The target is the ubiquitin-like protein ATG12 from Ascidiacea: EDAKTEDDRPTKVDVLLRPAGDAPILKKKKWQVDSAKTVEWVVGFLRKLLKCEDSDSLFLYVNQAFAPSPDRDIGSLYECFGSDEKLVLHYAKTQAWG

The starting binder is a nanobody, numbered sequentially along its chain: QVQLVESGGGSVQAGGSLRLSCAASGNISSLFILGWFRQAPGKEREGVAALLVGYGFTYYADSVKGRFTVSLDNAKNTVYLQMNSLKPEDTALYYCAADRDVESMLVLSEDNYKYWGQGTQVTVSA

Predicted starting complex, target first:
């Protein structure tokens, strides 16, 4: 997606989180995220929610297909990969597709 | 309906400590998120600390990180804000807030909170 569309994207994105691999199931899967937040920020939030230790890995994937860059914002992902007014992201403790 | 009543505010010199309390009039275990907010004169209300009930998850504004600690006592239906190393810029009316659900990962956003207390004044003098 092209970032030329100023102010066209929503300020908040509905994100549906799904586990992949052996990642634990979250009780609360649906979250609204500020579109300016990065993938890295969301991973940091999830690490706290899942009580990950510093040595644990946590990965975030779009459509079970690719891991977006940590500095990519959620609004950009939504514009490119969103569907049905939500962005589906998978989280995994091991690198799911290598 | 949940009623929240803050207490523990007062005046203290810079470097001092205060502990705020927020008593809930319902079963606090039915709440999902608890937060502390503050509003200084002429400024917008800002989130200070948040806690997700049952998760052990806490989150703090950068301006108070390392100085403030939020905690919950289920037996007393009370949430606390321990404020250490207080600075004059911490002077504000402090509010307790809560909700039965959370919508946004921005846990310090007012939009996550349906129930609010009346506020307790904290004044930090140089």
């Amino acid at each position: 997606e092209d970032a030329k569309t100023e102010d066209d994207r929503p300020t908040k994105v509905d994100v549906l989180l799904r586990p992949a691999g052996d990642a634990p199931i979250l009780k609360k899967k649906k979250w609204q995220v500020d579109s300016a937040k990065t993938v890295e920020w969301v991973v940091g939030f999830l690490r706290k929610l899942l009580k990950c230790e510093d040595s644990d890995s946590l990965f975030l994937y779009v459509n079970q297909a690719f891991a977006p860059s940590p500095d990519r914002d959620i609004g950009s992902l939504y514009e490119c990969f969103g569907s049905d007014e939500k962005l589906v992201l998978h989280y995994a403790k091991t690198q799911a597709w290598g | 309906q949940v009623q929240l009543v803050e207490s523990g505010g007062g005046s203290v010199q810079a470097g001092g400590s205060l502990r705020l309390s927020c008593a809930a009039s319902g079963n606090i275990s039915s709440l999902f998120i608890l937060g502390w907010f503050r509003q200084a004169p002429g400024k917008e209300r800002e989130g200070v600390a948040a806690l997700l009930v049952g998760y052990g998850f806490t989150y703090y504004a950068d301006s108070v990180k390392g100085r403030f600690t939020v905690s919950l006592d289920n037996a007393k239906n009370t949430v606390y804000l321990q404020m250490n190393s207080l600075k004059p810029e911490d002077t504000a009316l402090y509010y307790c807030a809560a909700d039965r659900d959370v919508e946004s990962m921005l846990v310090l956003s007012e939009d996550n909170y349906k129930y609010w207390g009346q506020g307790t004044q904290v004044t930090v003098s140089a």

All structures and outcomes below come from a computer model and, though plausible, have not been checked by experiment.

What does E103R, a charge reversal in the binder's CDR3, do to the starting design?

Result: The design ranks higher and becomes the current lead. Glu103 holds the target's strand residue Gln32 through a backbone-to-backbone hydrogen bond. Arg103 keeps that bond and also lays its long side chain against Gln32. No salt bridge appears, so the added packing may explain the gain.

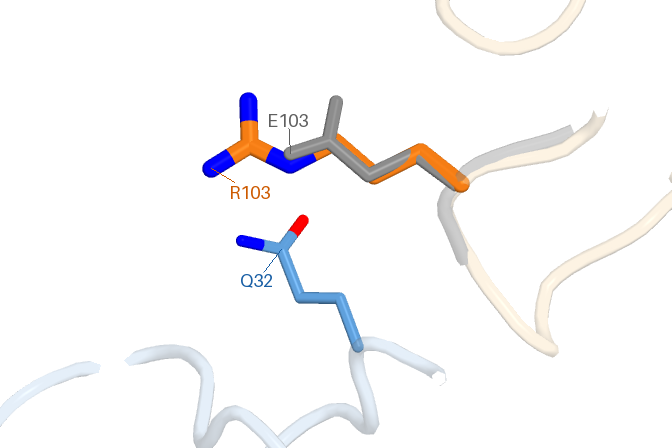
E103R beside the target's Gln32, with the old side chain in gray, the new one in orange and target residues in blue. Here and below, any dashes link polar atoms that lie close in one sampled model; the text goes by what most predictions agree on, which may be fewer bonds.

How does the current lead respond to L52G in CDR2?

Result: The calculation disfavors the mutation, and it is dropped. Leu52 only grazes the target's Trp31 and Leu49, and glycine makes no lasting contact. The binder's Val102 gains packing on target Lys28, but Tyr55 loses its backbone hydrogen bond to target Lys51, and Arg103 its packing on Gln32. Leucine probably helps by supporting the surrounding loops.

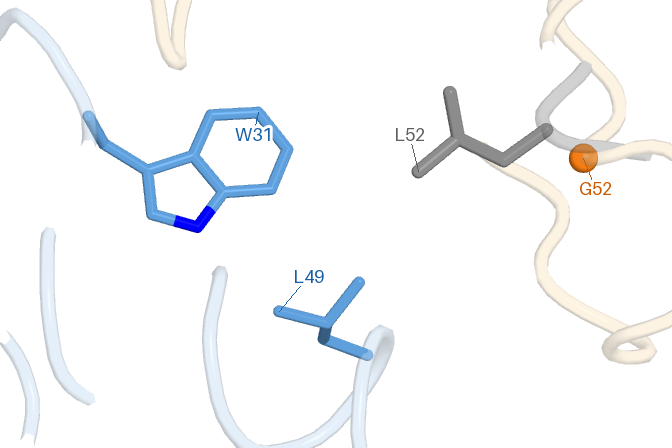
L52G with the target's Trp31 and Leu49.

What happens when CDR3 takes S104F/L106E?

Result: This design comes out ahead in the prediction and is the new lead. Ser104 hardly reaches the target, whereas Phe104 rests against its Lys12 and Gln32. Glu106 keeps leucine's contact with target Trp41, adds Val33, Asp34 and Lys37, and hydrogen-bonds to the backbone of Asp34. These gains apparently outweigh the like charge of Asp34 and the packing lost by the binder's Arg103 and Val107. Neither mutation can be credited alone.

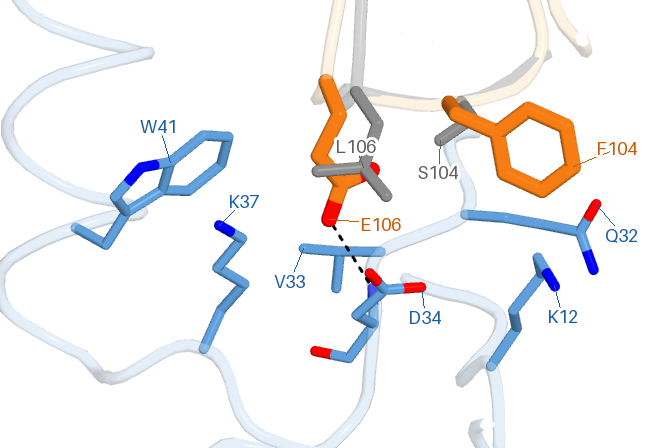
S104F/L106E with the target's Lys12, Gln32, Val33, Asp34, Lys37 and Trp41.

How does Y55R/E106F, with one mutation in CDR2 and one in CDR3, compare?

Result: It ranks far lower, so the lead stands. Tyr55 lies against the target's Lys27 and Leu49 and forms a backbone hydrogen bond to Lys51. Arg55 merely brushes this area, perhaps repelled by the lysines. Phe106 touches only target Trp41, having no polar group to replace glutamate's hydrogen bond. Either loss could contribute.

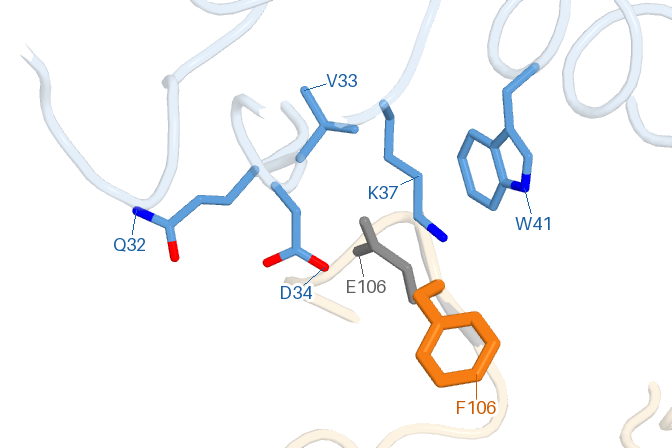
E106F with the target's Gln32, Val33, Asp34, Lys37 and Trp41.

What is the effect of G54D/Y55V/Y59W in CDR2 together with V102M in CDR3?

Result: The set is predicted to stabilize the complex, and all four mutations pass into the current lead. Asp54 forms a salt bridge with the target's loop residue Lys27, where glycine offered nothing. Val55 gives up tyrosine's packing on target Lys27 and Leu49, but keeps the backbone bond to Lys51 and packs against it.

Tyr59 reaches only Lys48 of the target's helix, while the broader Trp59 also covers Trp41 and Phe45. Met102, like valine, packs on target Trp31 and makes a backbone hydrogen bond to Lys28. The binder's Val107 also regains target Phe45. The salt bridge and aromatic packing are plausible sources of the gain, though their shares are unknown.

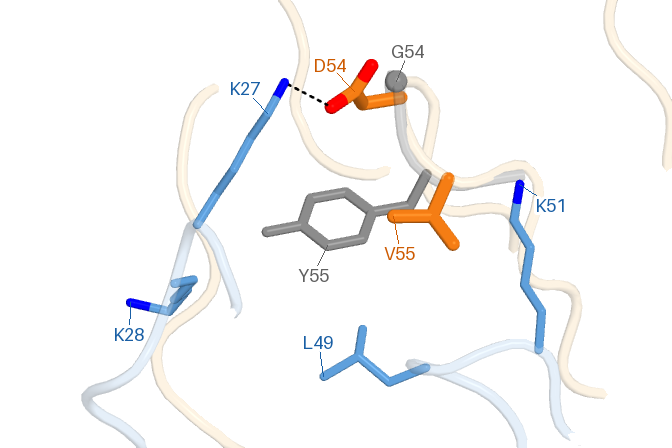
G54D/Y55V with the target's Lys27, Lys28, Leu49 and Lys51.

What follows from reversing a CDR3 charge with E106K?

Result: By the model, the design is much less likely to bind, and Glu106 stays. No reliable bound arrangement emerges. In the current lead, Glu106 has a salt bridge to the target's Lys12 as well as its hydrogen bond to the Asp34 backbone. Lysine can replace neither, and its charge probably meets repulsion from target Lys12 and Lys37.

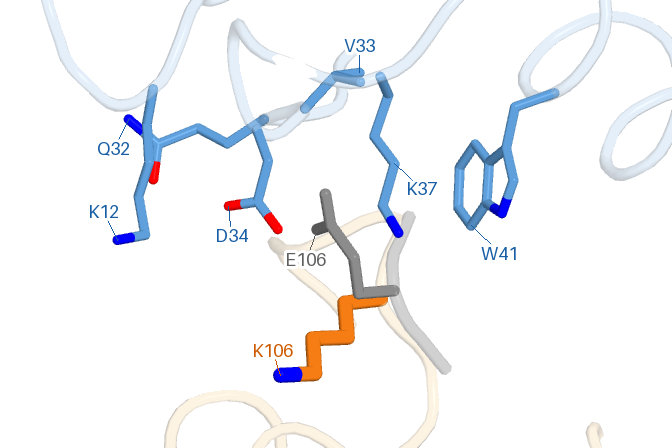
E106K with the target's Lys12, Gln32, Val33, Asp34, Lys37 and Trp41.

How does M105F, exchanging one hydrophobic CDR3 residue for another, fare?

Result: It falls far behind in the prediction and is discarded. Met105 sits between the target's strands and helix, touching Val15, Leu17, Trp31, Val33, Trp41, Val42 and Phe45, while its backbone pairs with that of Gln32. With phenylalanine, the model cannot place the binder confidently. A rigid ring probably fits poorly where a slender, flexible chain can thread in.

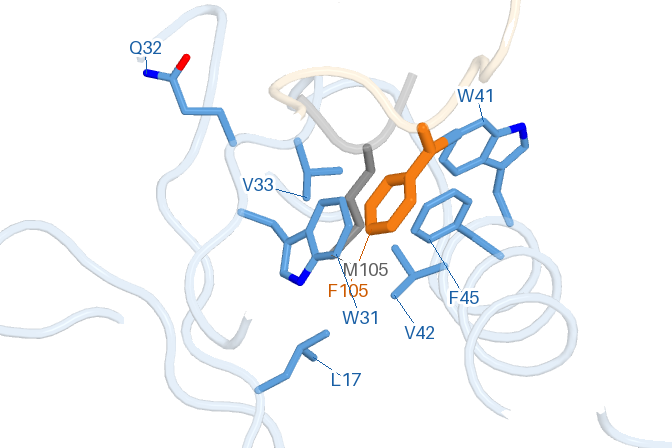
M105F with the target's Leu17, Trp31, Gln32, Val33, Trp41, Val42 and Phe45.

What does D54L/V55I/F104K/M105P do across the two loops?

Result: The calculation strongly disfavors it, leaving the lead unchanged. The docking is too uncertain for new contacts to be read. Leu54 cannot form the salt bridge to target Lys27, Ile55 adds bulk by Lys51, and Lys104 would bring a like charge toward Lys12. Pro105 lacks both methionine's reach and a backbone NH for pairing with target Gln32. The blame cannot be assigned to any one mutation.

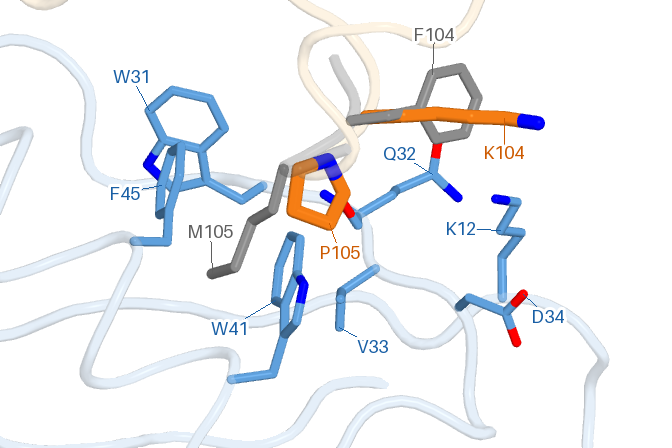
F104K/M105P, laid onto the earlier design's pose, with the target's Lys12, Trp31, Gln32, Val33, Asp34, Trp41 and Phe45.

Where does F57M/W59Y/F104S/E106L rank against the current lead?

Result: It ranks lower and is set aside. Met57 keeps phenylalanine's contacts with target Phe45 and Lys48 but loses Leu49, and Tyr59 has no stable hold on the helix. Ser104 only skims the target, and Leu106 retains just Trp41. The binder's Met105 also loses touch with target Val15 and Leu17. The binder's Asp111 picks up the salt bridge to Lys12, apparently too little to offset the thinner packing.

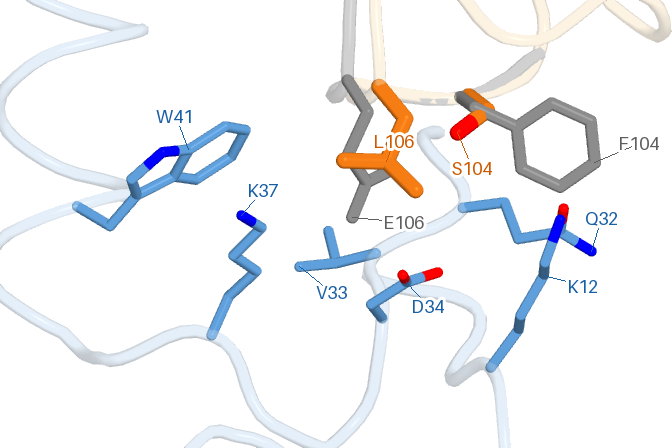
F104S/E106L with the target's Lys12, Gln32, Val33, Asp34, Lys37 and Trp41.

What comes of adding a hydroxyl to a CDR3 ring with F104Y?

Result: The design is about level in the prediction, and Phe104 is retained. Both rings lie against the target's Lys12 and Gln32, and the hydroxyl finds no new partner. The shared aromatic face seems to be what this position uses.

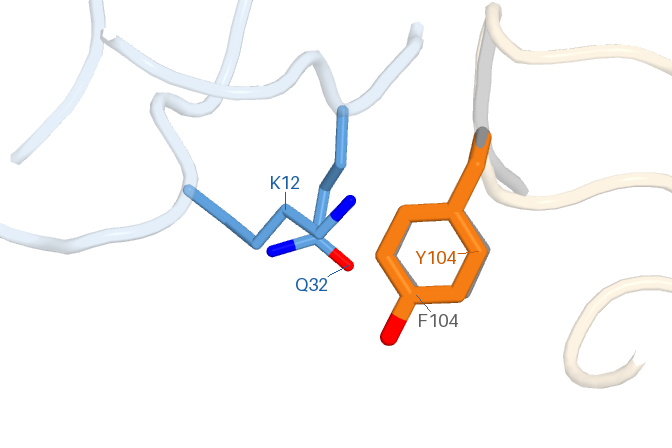
F104Y with the target's Lys12 and Gln32.

How does the model judge F57P/W59Y/R103S/E106D?

Result: The combination is predicted to destabilize the complex and is not kept. Pro57 and Tyr59 touch only Lys48 on the target's helix. Ser103 preserves the backbone pairing with target Gln32 but loses the packing and additional hydrogen bond that Arg103 makes in the lead. Asp106 touches only target Trp41, suggesting that it has glutamate's charge without the reach for Lys12 or the Asp34 backbone. These effects cannot be separated here.

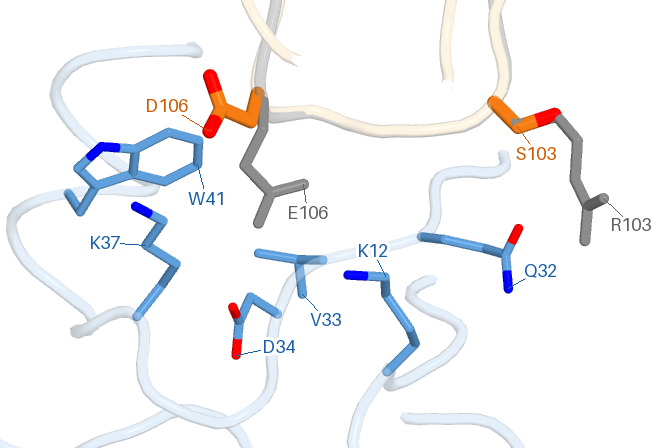
R103S/E106D with the target's Lys12, Gln32, Val33, Asp34, Lys37 and Trp41.

What happens with M105W in CDR3?

Result: The design ranks far lower, so methionine remains. As with phenylalanine, no dependable complex is found. Tryptophan is larger still, which supports the inference that the target's pocket among Trp31, Val33, Trp41 and Phe45 selects for shape as well as hydrophobicity.

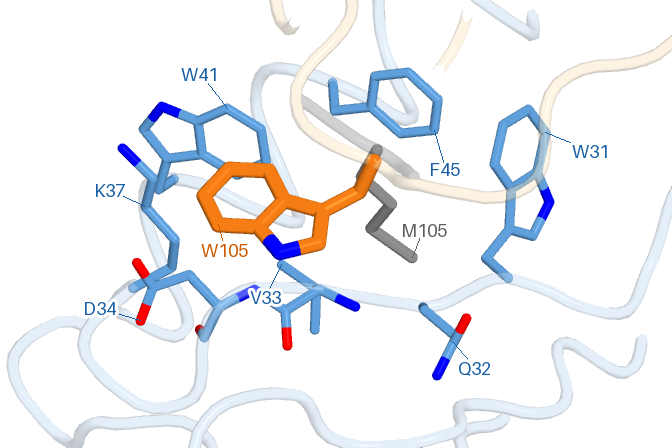
M105W, laid onto the earlier design's pose, with the target's Trp31, Gln32, Val33, Asp34, Lys37, Trp41 and Phe45.

What is the outcome of restoring two starting residues with D54G/E106L?

Result: This design is far less likely to bind, by the model, and the lead holds. No trustworthy binding geometry is found once the acids that pair with the target's Lys27 and Lys12 are both gone. Gly54 and Leu106 are compatible with a modelled complex in the starting design, so their cost seems to depend on the other mutations now present.

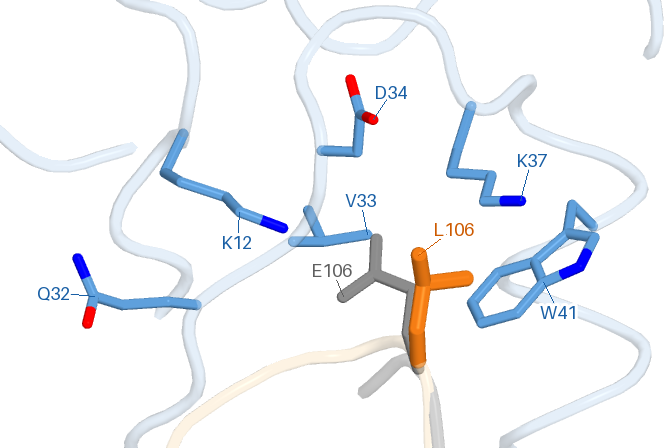
E106L, laid onto the earlier design's pose, with the target's Lys12, Gln32, Val33, Asp34, Lys37 and Trp41.

What do the adjacent CDR2 mutations F57G/T58W achieve?

Result: The design ranks about the same and does not replace the lead. Gly57 abandons phenylalanine's packing on the target's Phe45, Lys48 and Leu49, and the binder's Trp59 loses target Trp41. Trp58 makes a backbone hydrogen bond to Lys48, which threonine scarcely touches. That bond may compensate, but the contacts do not fully explain why so much lost packing costs so little.

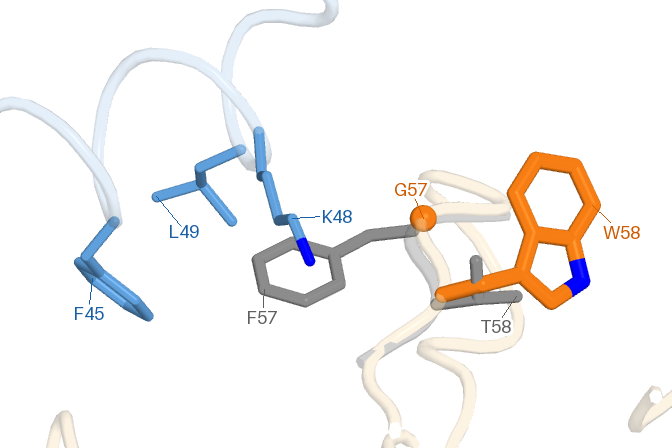
F57G/T58W with the target's Phe45, Lys48 and Leu49.

How much difference does M102L make in CDR3?

Result: It comes out far behind in the prediction and is dropped. Leu102 still packs on target Trp31 but loses the backbone hydrogen bond to Lys28. The binder's Phe32, Asp54 and Val55 also lose, respectively, packing on target Lys28, the salt bridge to Lys27 and the hydrogen bond to Lys51. Both valine and methionine allow the Lys28 bond, so leucine's particular shape may shift the binder against these target loops.

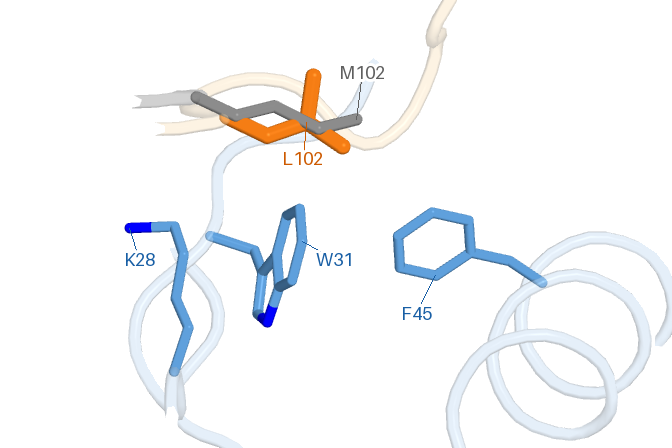
M102L with the target's Lys28, Trp31 and Phe45.

What does V55Y/W59Y/R103G/F104S do to the current lead?

Result: The calculation heavily disfavors it, and it is not carried forward. Tyr55 packs on target Leu49 but lacks the bond to Lys51, and Tyr59 has no persistent contact. Gly103 keeps only the backbone pairing with target Gln32, which Ser104 just brushes. The binder's Glu106 gains a salt bridge to target Lys37 but loses Val33, and Met105 loses Val15 and Leu17. The penalty probably reflects several losses together.

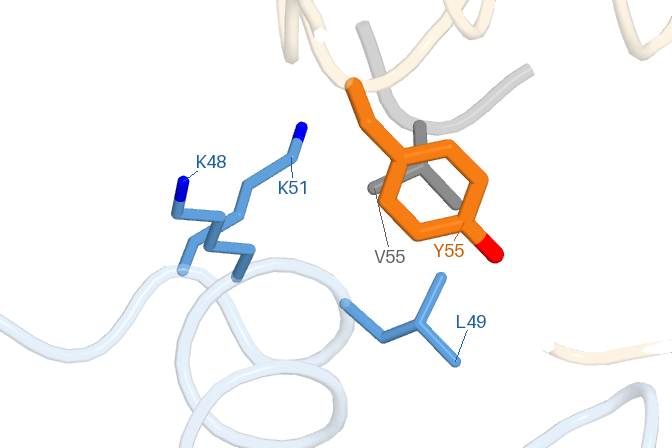
V55Y with the target's Lys48, Leu49 and Lys51.

The best design overall carries G54D/Y55V/Y59W/V102M/E103R/S104F/L106E. It ranks far higher than the start, and its interface is predicted with confidence.

Its sequence is: QVQLVESGGGSVQAGGSLRLSCAASGNISSLFILGWFRQAPGKEREGVAALLVDVGFTWYADSVKGRFTVSLDNAKNTVYLQMNSLKPEDTALYYCAADRDMRFMEVLSEDNYKYWGQGTQVTVSA

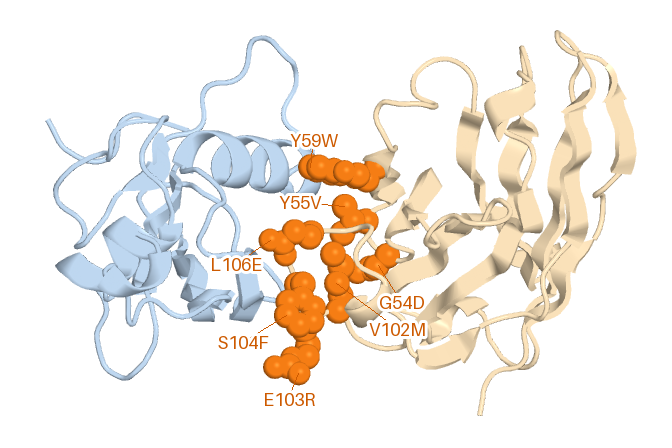
The whole final complex, with the target in pale blue, the binder in pale orange and side chains that differ from the start as orange spheres.

Against this target, the predictions favor a CDR3 that pairs its backbone with the target's Gln32 and sets a flexible Met105 into the hydrophobic pocket between strands and helix. Around that anchor they favor Arg103 along Gln32, phenylalanine or tyrosine at 104, and Glu106, long enough to reach target Lys12 and the Asp34 backbone. Methionine at 102 suits target Trp31 while preserving the bond to Lys28, which the binder's Phe32 and Asp101 also engage.

In CDR2, they favor a supporting Leu52 and a combination of Asp54 facing target Lys27, Val55 beside Lys51 and Trp59 across the helix. Phe57 also covers that helix, but can give way to glycine when Trp58 accompanies it.

The calculation argues against aromatic rings at binder position 105, lysine at 106, leucine at 102 and glycine at 52, as well as removing the acids at 54 and 106 together.